User: The target is a DUF1697 domain-containing protein from Pseudomonadota, possibly just one domain of it: MSLKVALMRSILVNGQRVKMEDARALVTKVGGKDVRSVIATGNLLFRSDEAPRILEDALEKACSDFYGRATEMVVKTSGEWQALLAANPFPEEAARAPSRLLVWAMRTPLPDKGLEQLLRRARGPERIARTESGDLYVWFGESLISESKIPAGFSLKALGTVGTNRNWNTAMKIAQAFGAMARG

The starting design is an 89-residue minibinder: MSEEEFLKLFSKMPEEVQILFNMFLSSGAEDDPKEGERFARRKGVRRFVRKFLKAMGLPTDLDPEVAMRELVAFIRSLFGDDADFDFNQ

Folding the sequences together gives this model.
């Protein structure tokens, strides 16, 4: 079975905190094996031969059945995750200030119009890049995030799709956990 | 204020404001006083902070910087000091 990560868009579903023991149980319910979580923010690693798109839909349904509402799920294979991290266009920035680099894993590829409006929102040292997979990187640099116009660009209406983000530290922890699982 | 009450309050914010909070906290911006003051002045954030202060039994007219320090301290009491406050919406 290949290794996968499911990223929950929210750890608050229908006013309830998602406990990782319950999140792991959702993955088991949809047929995931060797289920683990990485930190408490909805990063669920598991083995499955099922396609990521099928797993996303199944996990969203399982989440809805359990909590009464769903949150979006983004599923990547370990290979897709490695390719996403390797596509990081800001490696020096990632080394210098990893919490200020956000990796956005998208439910569906970011459309051109969504990217265009984000690029118009970026000011000063802020940088945005879309990867070939249709995911994206947001670098804030030394900008005041409180004054940034970028966050408003991630509404569903402005973006044209939905996704979930992790800072670079978390993205690397997921990759490290994949490495550990592959050796065990 | 209980964790359940806080999470219910947070979940009612508009999507844009939740995204802003996520990016603010994920980046460590809450440790910069300039960031805290500016963040508290944003309309959606101001409304949430006022509701938070009321629920905590604190004056709703606290100085924005002070109000933000109270909010960050409360969040850290719930989720620990580990850097990743990823609420993601």
């Amino acid at each position: 079975m290949s290794l996968k990560v499911a990223l929950m868009r929210s750890i608050l579903v229908n006013g309830q905190r998602v406990k990782m023991e319950d999140a792991r149980a959702l993955v088991t319910k949809v047929g995931g094996k060797d289920v683990r979580s990485v930190i408490a923010t909805g990063n669920l690693l598991f083995r499955s031969d099922e396609a990521p798109r099928i797993l996303e839909d199944a996990l969203e349904k399982a989440c809805s059945d359990f909590y009464g509402r769903a949150t979006e799920m983004v599923v990547k294979t370990s290979g897709e995750w490695q390719a996403l991290l390797a596509a990081n266009p800001f490696p020096e920035e990632a080394a210098r200030a990893p919490s200020r680099l956000l990796v956005w894993a998208m439910r569906t590829p970011l459309p051109d119009k969504g990217l265009e409006q984000l690029l118009r929102r970026a000011r000063g040292p802020e940088r945005i890049a879309r990867t070939e997979s249709g995911d994206l990187y947001v670098w804030f640099g030394e900008s005041l995030i409180s004054e940034s116009k970028i966050p408003a660009g991630f509404s569903l209406k402005a973006l044209g799709t939905v996704g979930t983000n992790r800072n670079w530290n978390t993205a690397m922890k997921i990759a490290q956990a994949f490495g550990a699982m592959a050796r065990g | 204020m209980s964790e359940e009450e806080f999470l219910k309050l947070f979940s009612k914010m508009p999507e844009e404001v939740q995204i802003l909070f996520n990016m603010f906290l994920s980046s460590g911006a809450e440790d910069d006083p300039k960031e805290g003051e500016r963040f508290a002045r944003r309309k959606g954030v101001r409304r949430f902070v006022r509701k938070f202060l009321k629920a905590m039994g604190l004056p709703t007219d606290l100085d924005p910087e002070v109000a933000m320090r109270e909010l960050v301290a409360f969040i850290r009491s719930l989720f620990g000091d580990d850097a990743d406050f990823d609420f993601n919406q």

What is the site like?

Advisor: It includes a target loop around R9 to R17, a strand carrying N167, and a stretch from L144 to L156 that mixes hydrophobic and polar residues. The binder meets it with several helices and its C-terminal tail. Every structure and binding effect here is predicted by computation, not measured.

User: With the starting design as the parent, what does E15G do to the binder?

Advisor: It is predicted to be tolerated, with no real change. E15, in helix 2, only grazes the target's R9, S155 and L156, so glycine, which makes no lasting contact, seems to give up little. The parent stays.

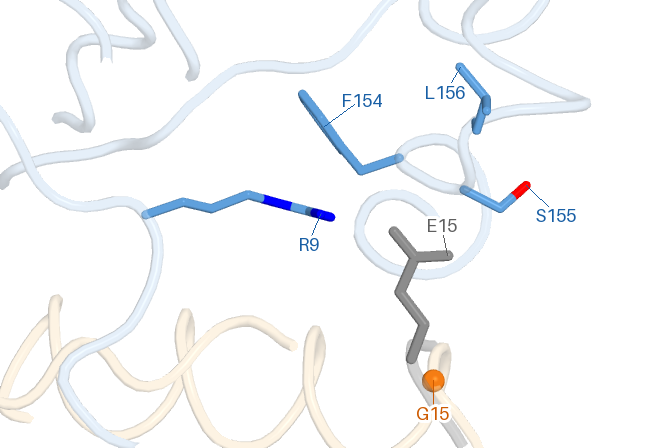
E15G beside target R9, S155 and L156, with the old side chain gray, the new one orange and target residues blue. In every panel, a dashed line is a polar contact in that particular model; the text follows the consensus of the predictions, so the two can differ.

User: What about L20E with S26A?

Advisor: The pair is expected to hurt. In helix 2, L20 rests against the target's P151, and S26 forms a backbone hydrogen bond with its N167. The mutant cannot be placed reliably. A charge beside the nonpolar proline may be unfavorable, but neither mutation is tested alone.

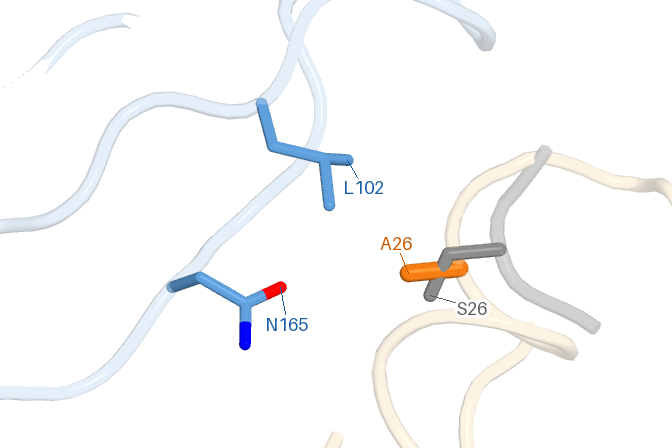
S26A with target L102 and N165.

User: And F87L, in the tail?

Advisor: It is predicted to be tolerated, leaving binding about the same. Phenylalanine lies against the target's L12, whereas leucine lies against its I11, so one hydrophobic contact apparently substitutes for another. The parent keeps F87.

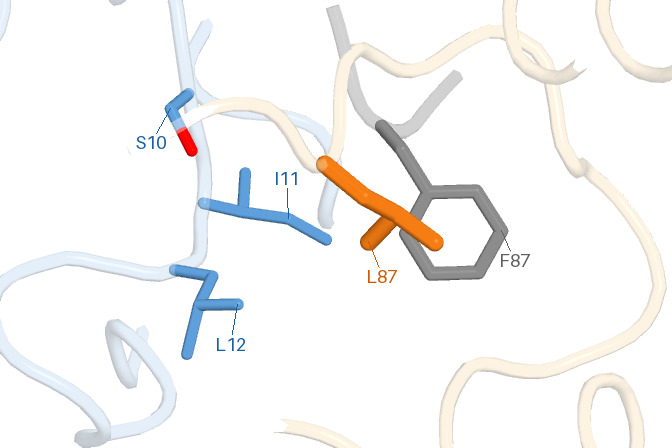
F87L with target S10, I11 and L12.

User: How does D86N fare?

Advisor: This mutant is predicted to bind more tightly and becomes the parent. The tail's D86 hardly reaches the target's I11 and N165. Asparagine hydrogen bonds to the target backbone at M8 and T41, nestles against T41, and pairs its own backbone with I11. Unlike a carboxylate, its amide can donate hydrogen bonds, which probably suits this exposed backbone.

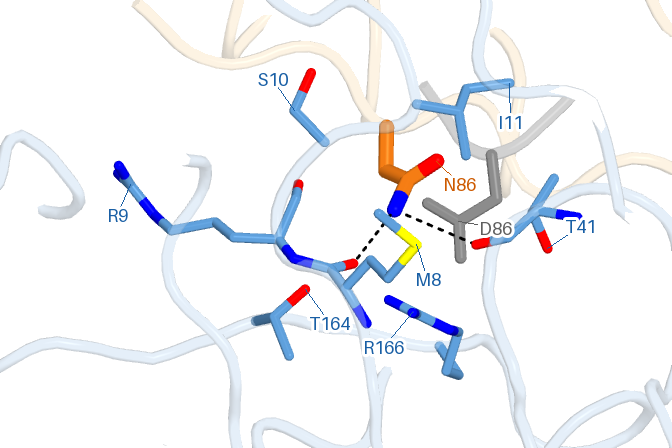
D86N among target M8, S10, I11 and T41.

User: What happens with N22L?

Advisor: It is predicted to be very damaging and is dropped. N22, in helix 2, hydrogen bonds to the target's N165, and the mutant has no dependable binding position. Leucine is similar in size but its side chain cannot hydrogen bond, suggesting that polarity matters here.

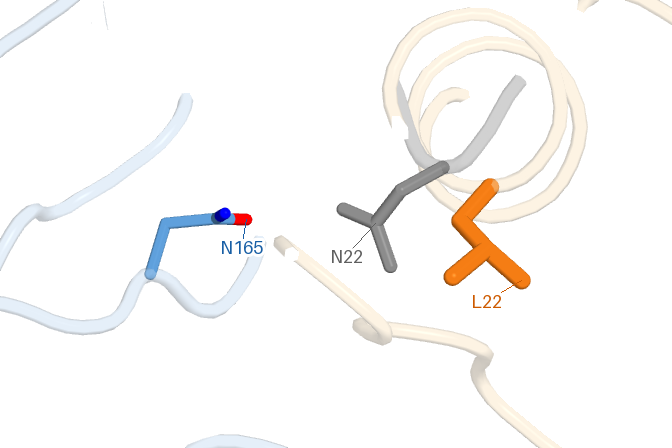
N22L with target N165.

User: And E15S together with R42S?

Advisor: They are expected to hurt badly. In this parent, E15 touches the target's S155, while R42, in the loop after helix 3, hydrogen bonds to the backbone of the target's S146. No trustworthy complex emerges with the serines. They may be too short to reach those partners, though the blame cannot be divided.

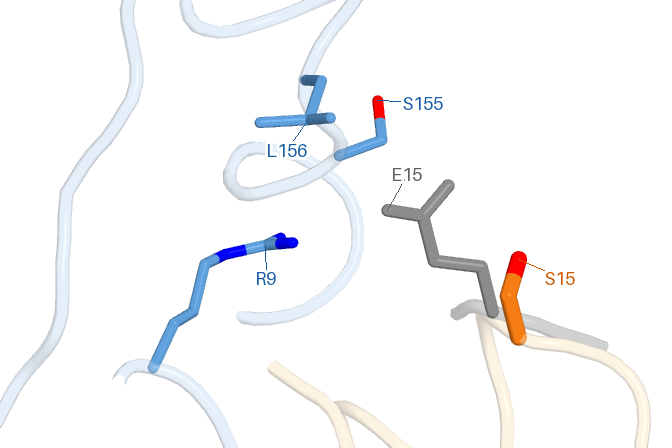
E15S near target R9, S155 and L156.

User: What do R38K and N88T do?

Advisor: Together they are predicted to be advantageous, and both enter the parent. In helix 3, lysine preserves arginine's salt bridge with the target's E147 and its contact with L144. In the tail, threonine keeps a backbone hydrogen bond to the target's S10 but loses asparagine's bond to R9. Binder A29, F39 and R42 gain contacts at the target's I145 and S146. A closer fit there might explain the gain, but neither mutation can be credited alone.

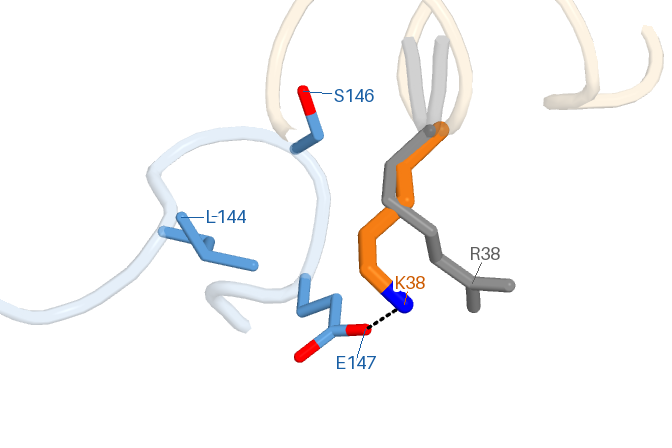
R38K with target L144, S146 and E147.

User: How about F79W with D84W?

Advisor: Weaker binding is predicted, so the parent stays. In helix 5, W79 leans on the target's R17 just as F79 does. The tail's D84 touches the target's R166 and hydrogen bonds to its T170 and N167 backbone, while W84 merely lies against its T41. Binder L78, T88 and Q89 also lose contacts. The lost polar bonds are a plausible cause, though F79W may contribute.

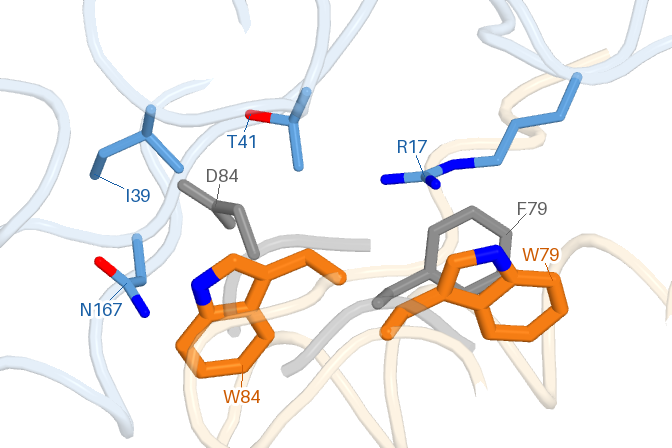
D84W and F79W near target R17, T41 and N167, with the old binder laid onto the new pose.

User: What does F87R do?

Advisor: It is expected to hurt and is not kept. F87 now covers the target's I11 and L12, whereas arginine finds no stable partner, and binder D84 loses its bond to the target's T170. Since leucine is tolerated in the starting design, this position seems to need hydrophobic character more than a ring.

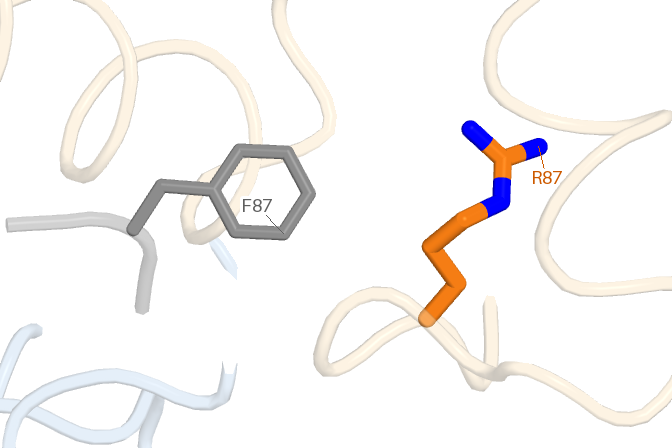
F87R, with the old binder laid onto the new pose and no target residue close enough to draw.

User: And M23Q with F39R?

Advisor: This mutant is predicted to bind far more weakly. From helix 2, M23 sits among the target's L102, W104, P151 and F154, while F39 in helix 3 meets its S146. The mutant docks differently, with Q23 hydrogen bonding to the target's R17 and R39 unengaged. Losing nonpolar surface may undo the original fit, but either mutation could be responsible.

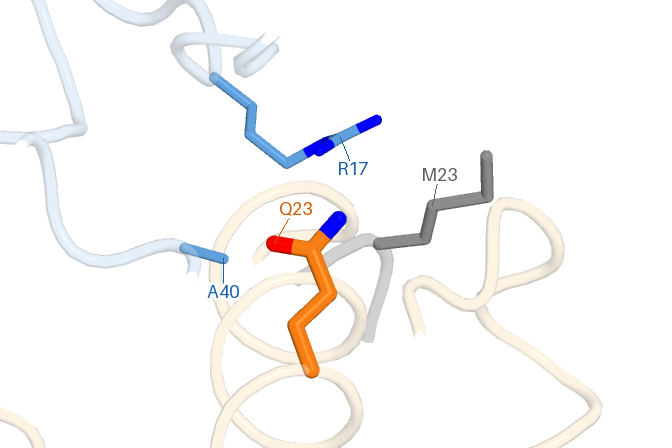
M23Q near target R17 and A40, with the old binder laid onto the new pose.

User: What about D82Y?

Advisor: It is predicted to be severely damaging. The tail's D82 only brushes the target's I39. Tyrosine settles against the target's T41, while binder N86 loses its packing there, and A29 and Q89 lose contacts too. The ring may compete with N86, although the contacts do not fully explain so large a drop.

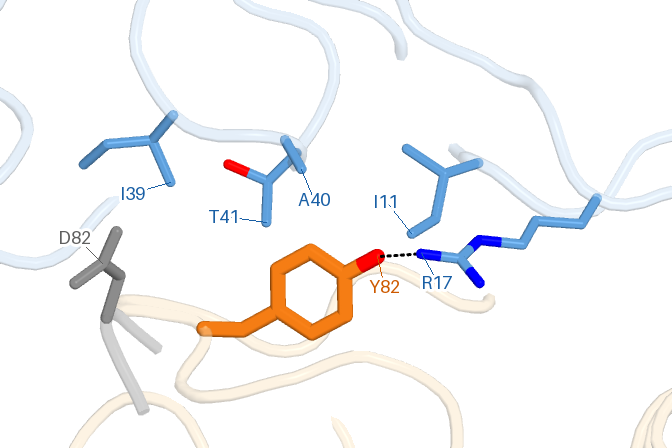
D82Y with target I39, A40 and T41.

User: How does T88Q compare with the parent?

Advisor: It is predicted to bind more weakly. Glutamine retains the backbone hydrogen bond to the target's S10 and adds contact with its R9, while binder Q89 slips off the target's V13. The longer side chain might shift the tail's tip. T88 stays.

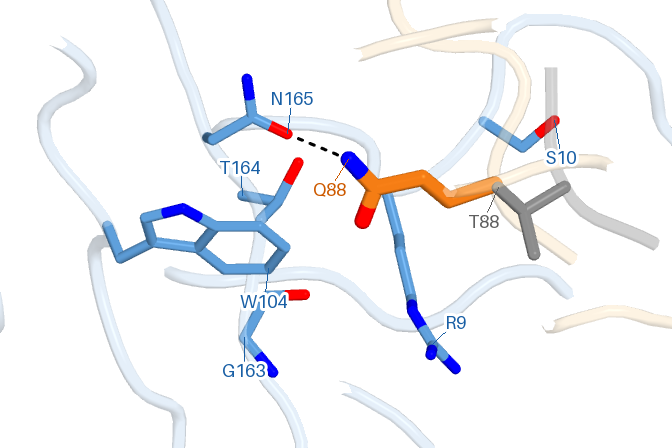
T88Q with target R9, S10 and N165.

User: And E35D?

Advisor: It is expected to help, and D35 joins the parent. Like glutamate, this helix 3 aspartate touches the target's L144 and I145 and hydrogen bonds to the I145 and S146 backbone and the S146 side chain. Its own backbone bond to S146 disappears, as does binder F39's, so added contacts do not explain the gain. Perhaps the shorter acid gives up less flexibility on binding.

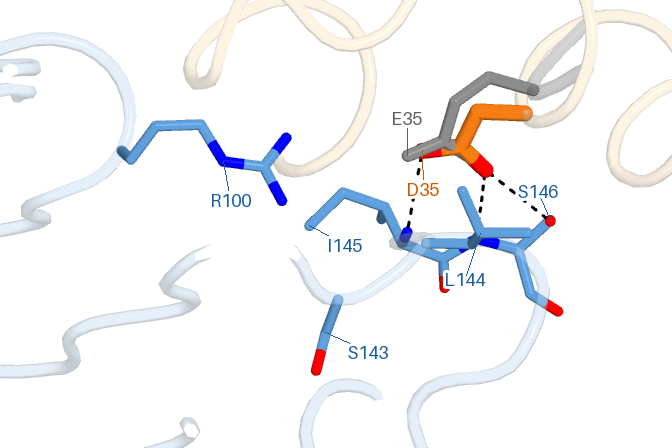
E35D with target L144, I145 and S146.

User: What is the effect of F85V?

Advisor: It is predicted to be damaging and is left out. F85 has no persistent target contact, and valine just skims the target's T41. Neighboring contacts rearrange, with binder F87 leaving the target's I11. The phenylalanine may help shape the tail.

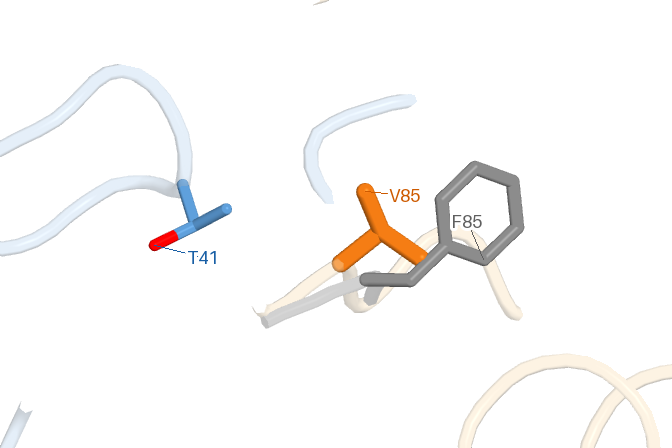
F85V with target T41.

User: What about S27L with T88E?

Advisor: The combination is expected to hurt. S27, in helix 2, touches the target's I145 and makes a backbone hydrogen bond with its S99. Leucine loses that bond while reaching the target's R100, L102 and F140. E88 keeps the bond to the target's S10 and adds a salt bridge with its R9. Extra contacts evidently do not guarantee improvement, and either mutation could carry the cost.

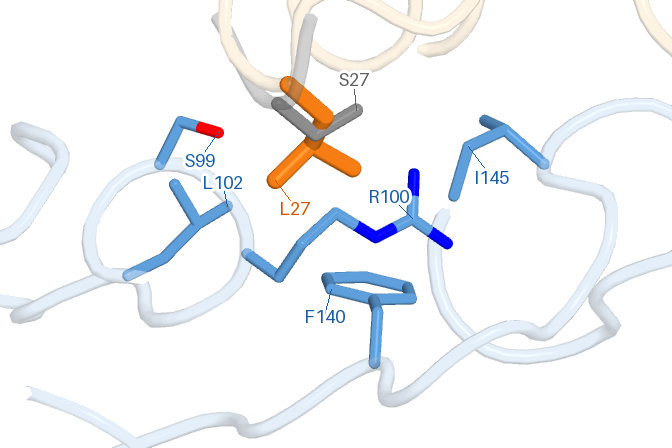
S27L among target S99, R100, L102, F140 and I145.

User: And L7F with D84T?

Advisor: This mutant is predicted to bind more weakly. In helix 1, F7 meets the target's L12 and R17 as leucine does. T84 still bonds to the target's T170 and gains a backbone bond with its T41, but loses the bond to its N167 backbone. W84 lacks that bond too, hinting that aspartate matters, though both substitutions come with a second mutation.

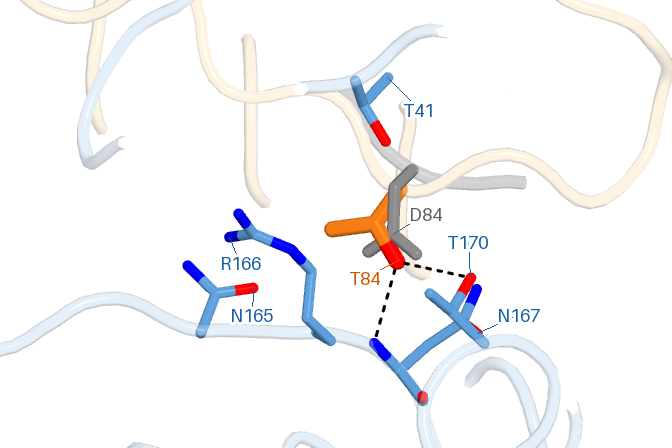
D84T with target T41, R166, N167 and T170.

User: What does E15G do in the current parent?

Advisor: Here it is predicted to be damaging, so E15 stays. The glutamate now forms a salt bridge with the target's R9, which glycine cannot replace, and binder M23 also loses touch with the target's L102. The same mutation is neutral in the starting design, probably because that bridge is absent there.

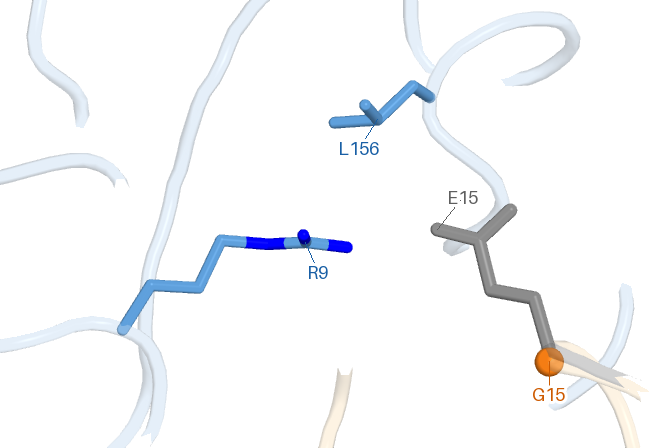
E15G with target R9 and L156.

User: How do M23T and S27A fare?

Advisor: They are predicted to be advantageous, and both are kept. Threonine trades methionine's contacts with the target's L102, W104 and F154 for F140 and I145, retaining P151. Alanine preserves serine's backbone bond to the target's S99 and its contact with I145. Smaller side chains may seat helix 2 better, but their separate effects are unknown.

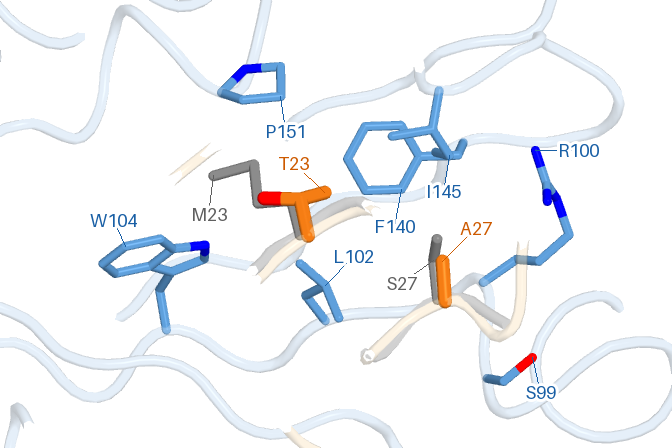
M23T and S27A with target S99, L102, W104, F140, I145 and P151.

User: Which design is best overall?

Advisor: That mutant, which carries M23T, S27A, E35D, R38K, D86N and N88T. It is predicted to bind far more tightly than the starting design, with a confidently modelled interface: MSEEEFLKLFSKMPEEVQILFNTFLSAGAEDDPKDGEKFARRKGVRRFVRKFLKAMGLPTDLDPEVAMRELVAFIRSLFGDDADFNFTQ

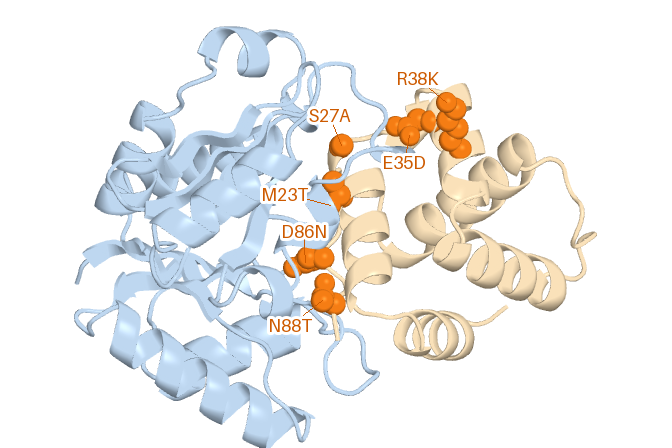
The final complex, with the target pale blue, the binder pale orange and side chains that differ from the start as orange spheres.

User: So what does this target want from a binder?

Advisor: The predictions favor compact side chains at binder positions 23 and 27, as a pair, against the target's I145, with L20 beside its P151. They favor a short acid at 35 for the target's I145 and S146 backbone, a positive charge at 38 facing its E147, and glutamate at 15 when it can reach the target's R9.

In the tail, they favor asparagine at 86 for the target's M8 and T41 backbone, a hydrophobic residue at 87 over its I11 and L12, and threonine rather than glutamine at 88. D84, bonded to the target's N167 and T170, appears worth keeping.

They disfavor leucine at 22, tyrosine at 82, valine at 85 and arginine at 87, even though N22, D82 and F85 make no steady target contact in the final model. Q23 with R39, and serines at both 15 and 42, are also predicted to be very damaging, but only as pairs.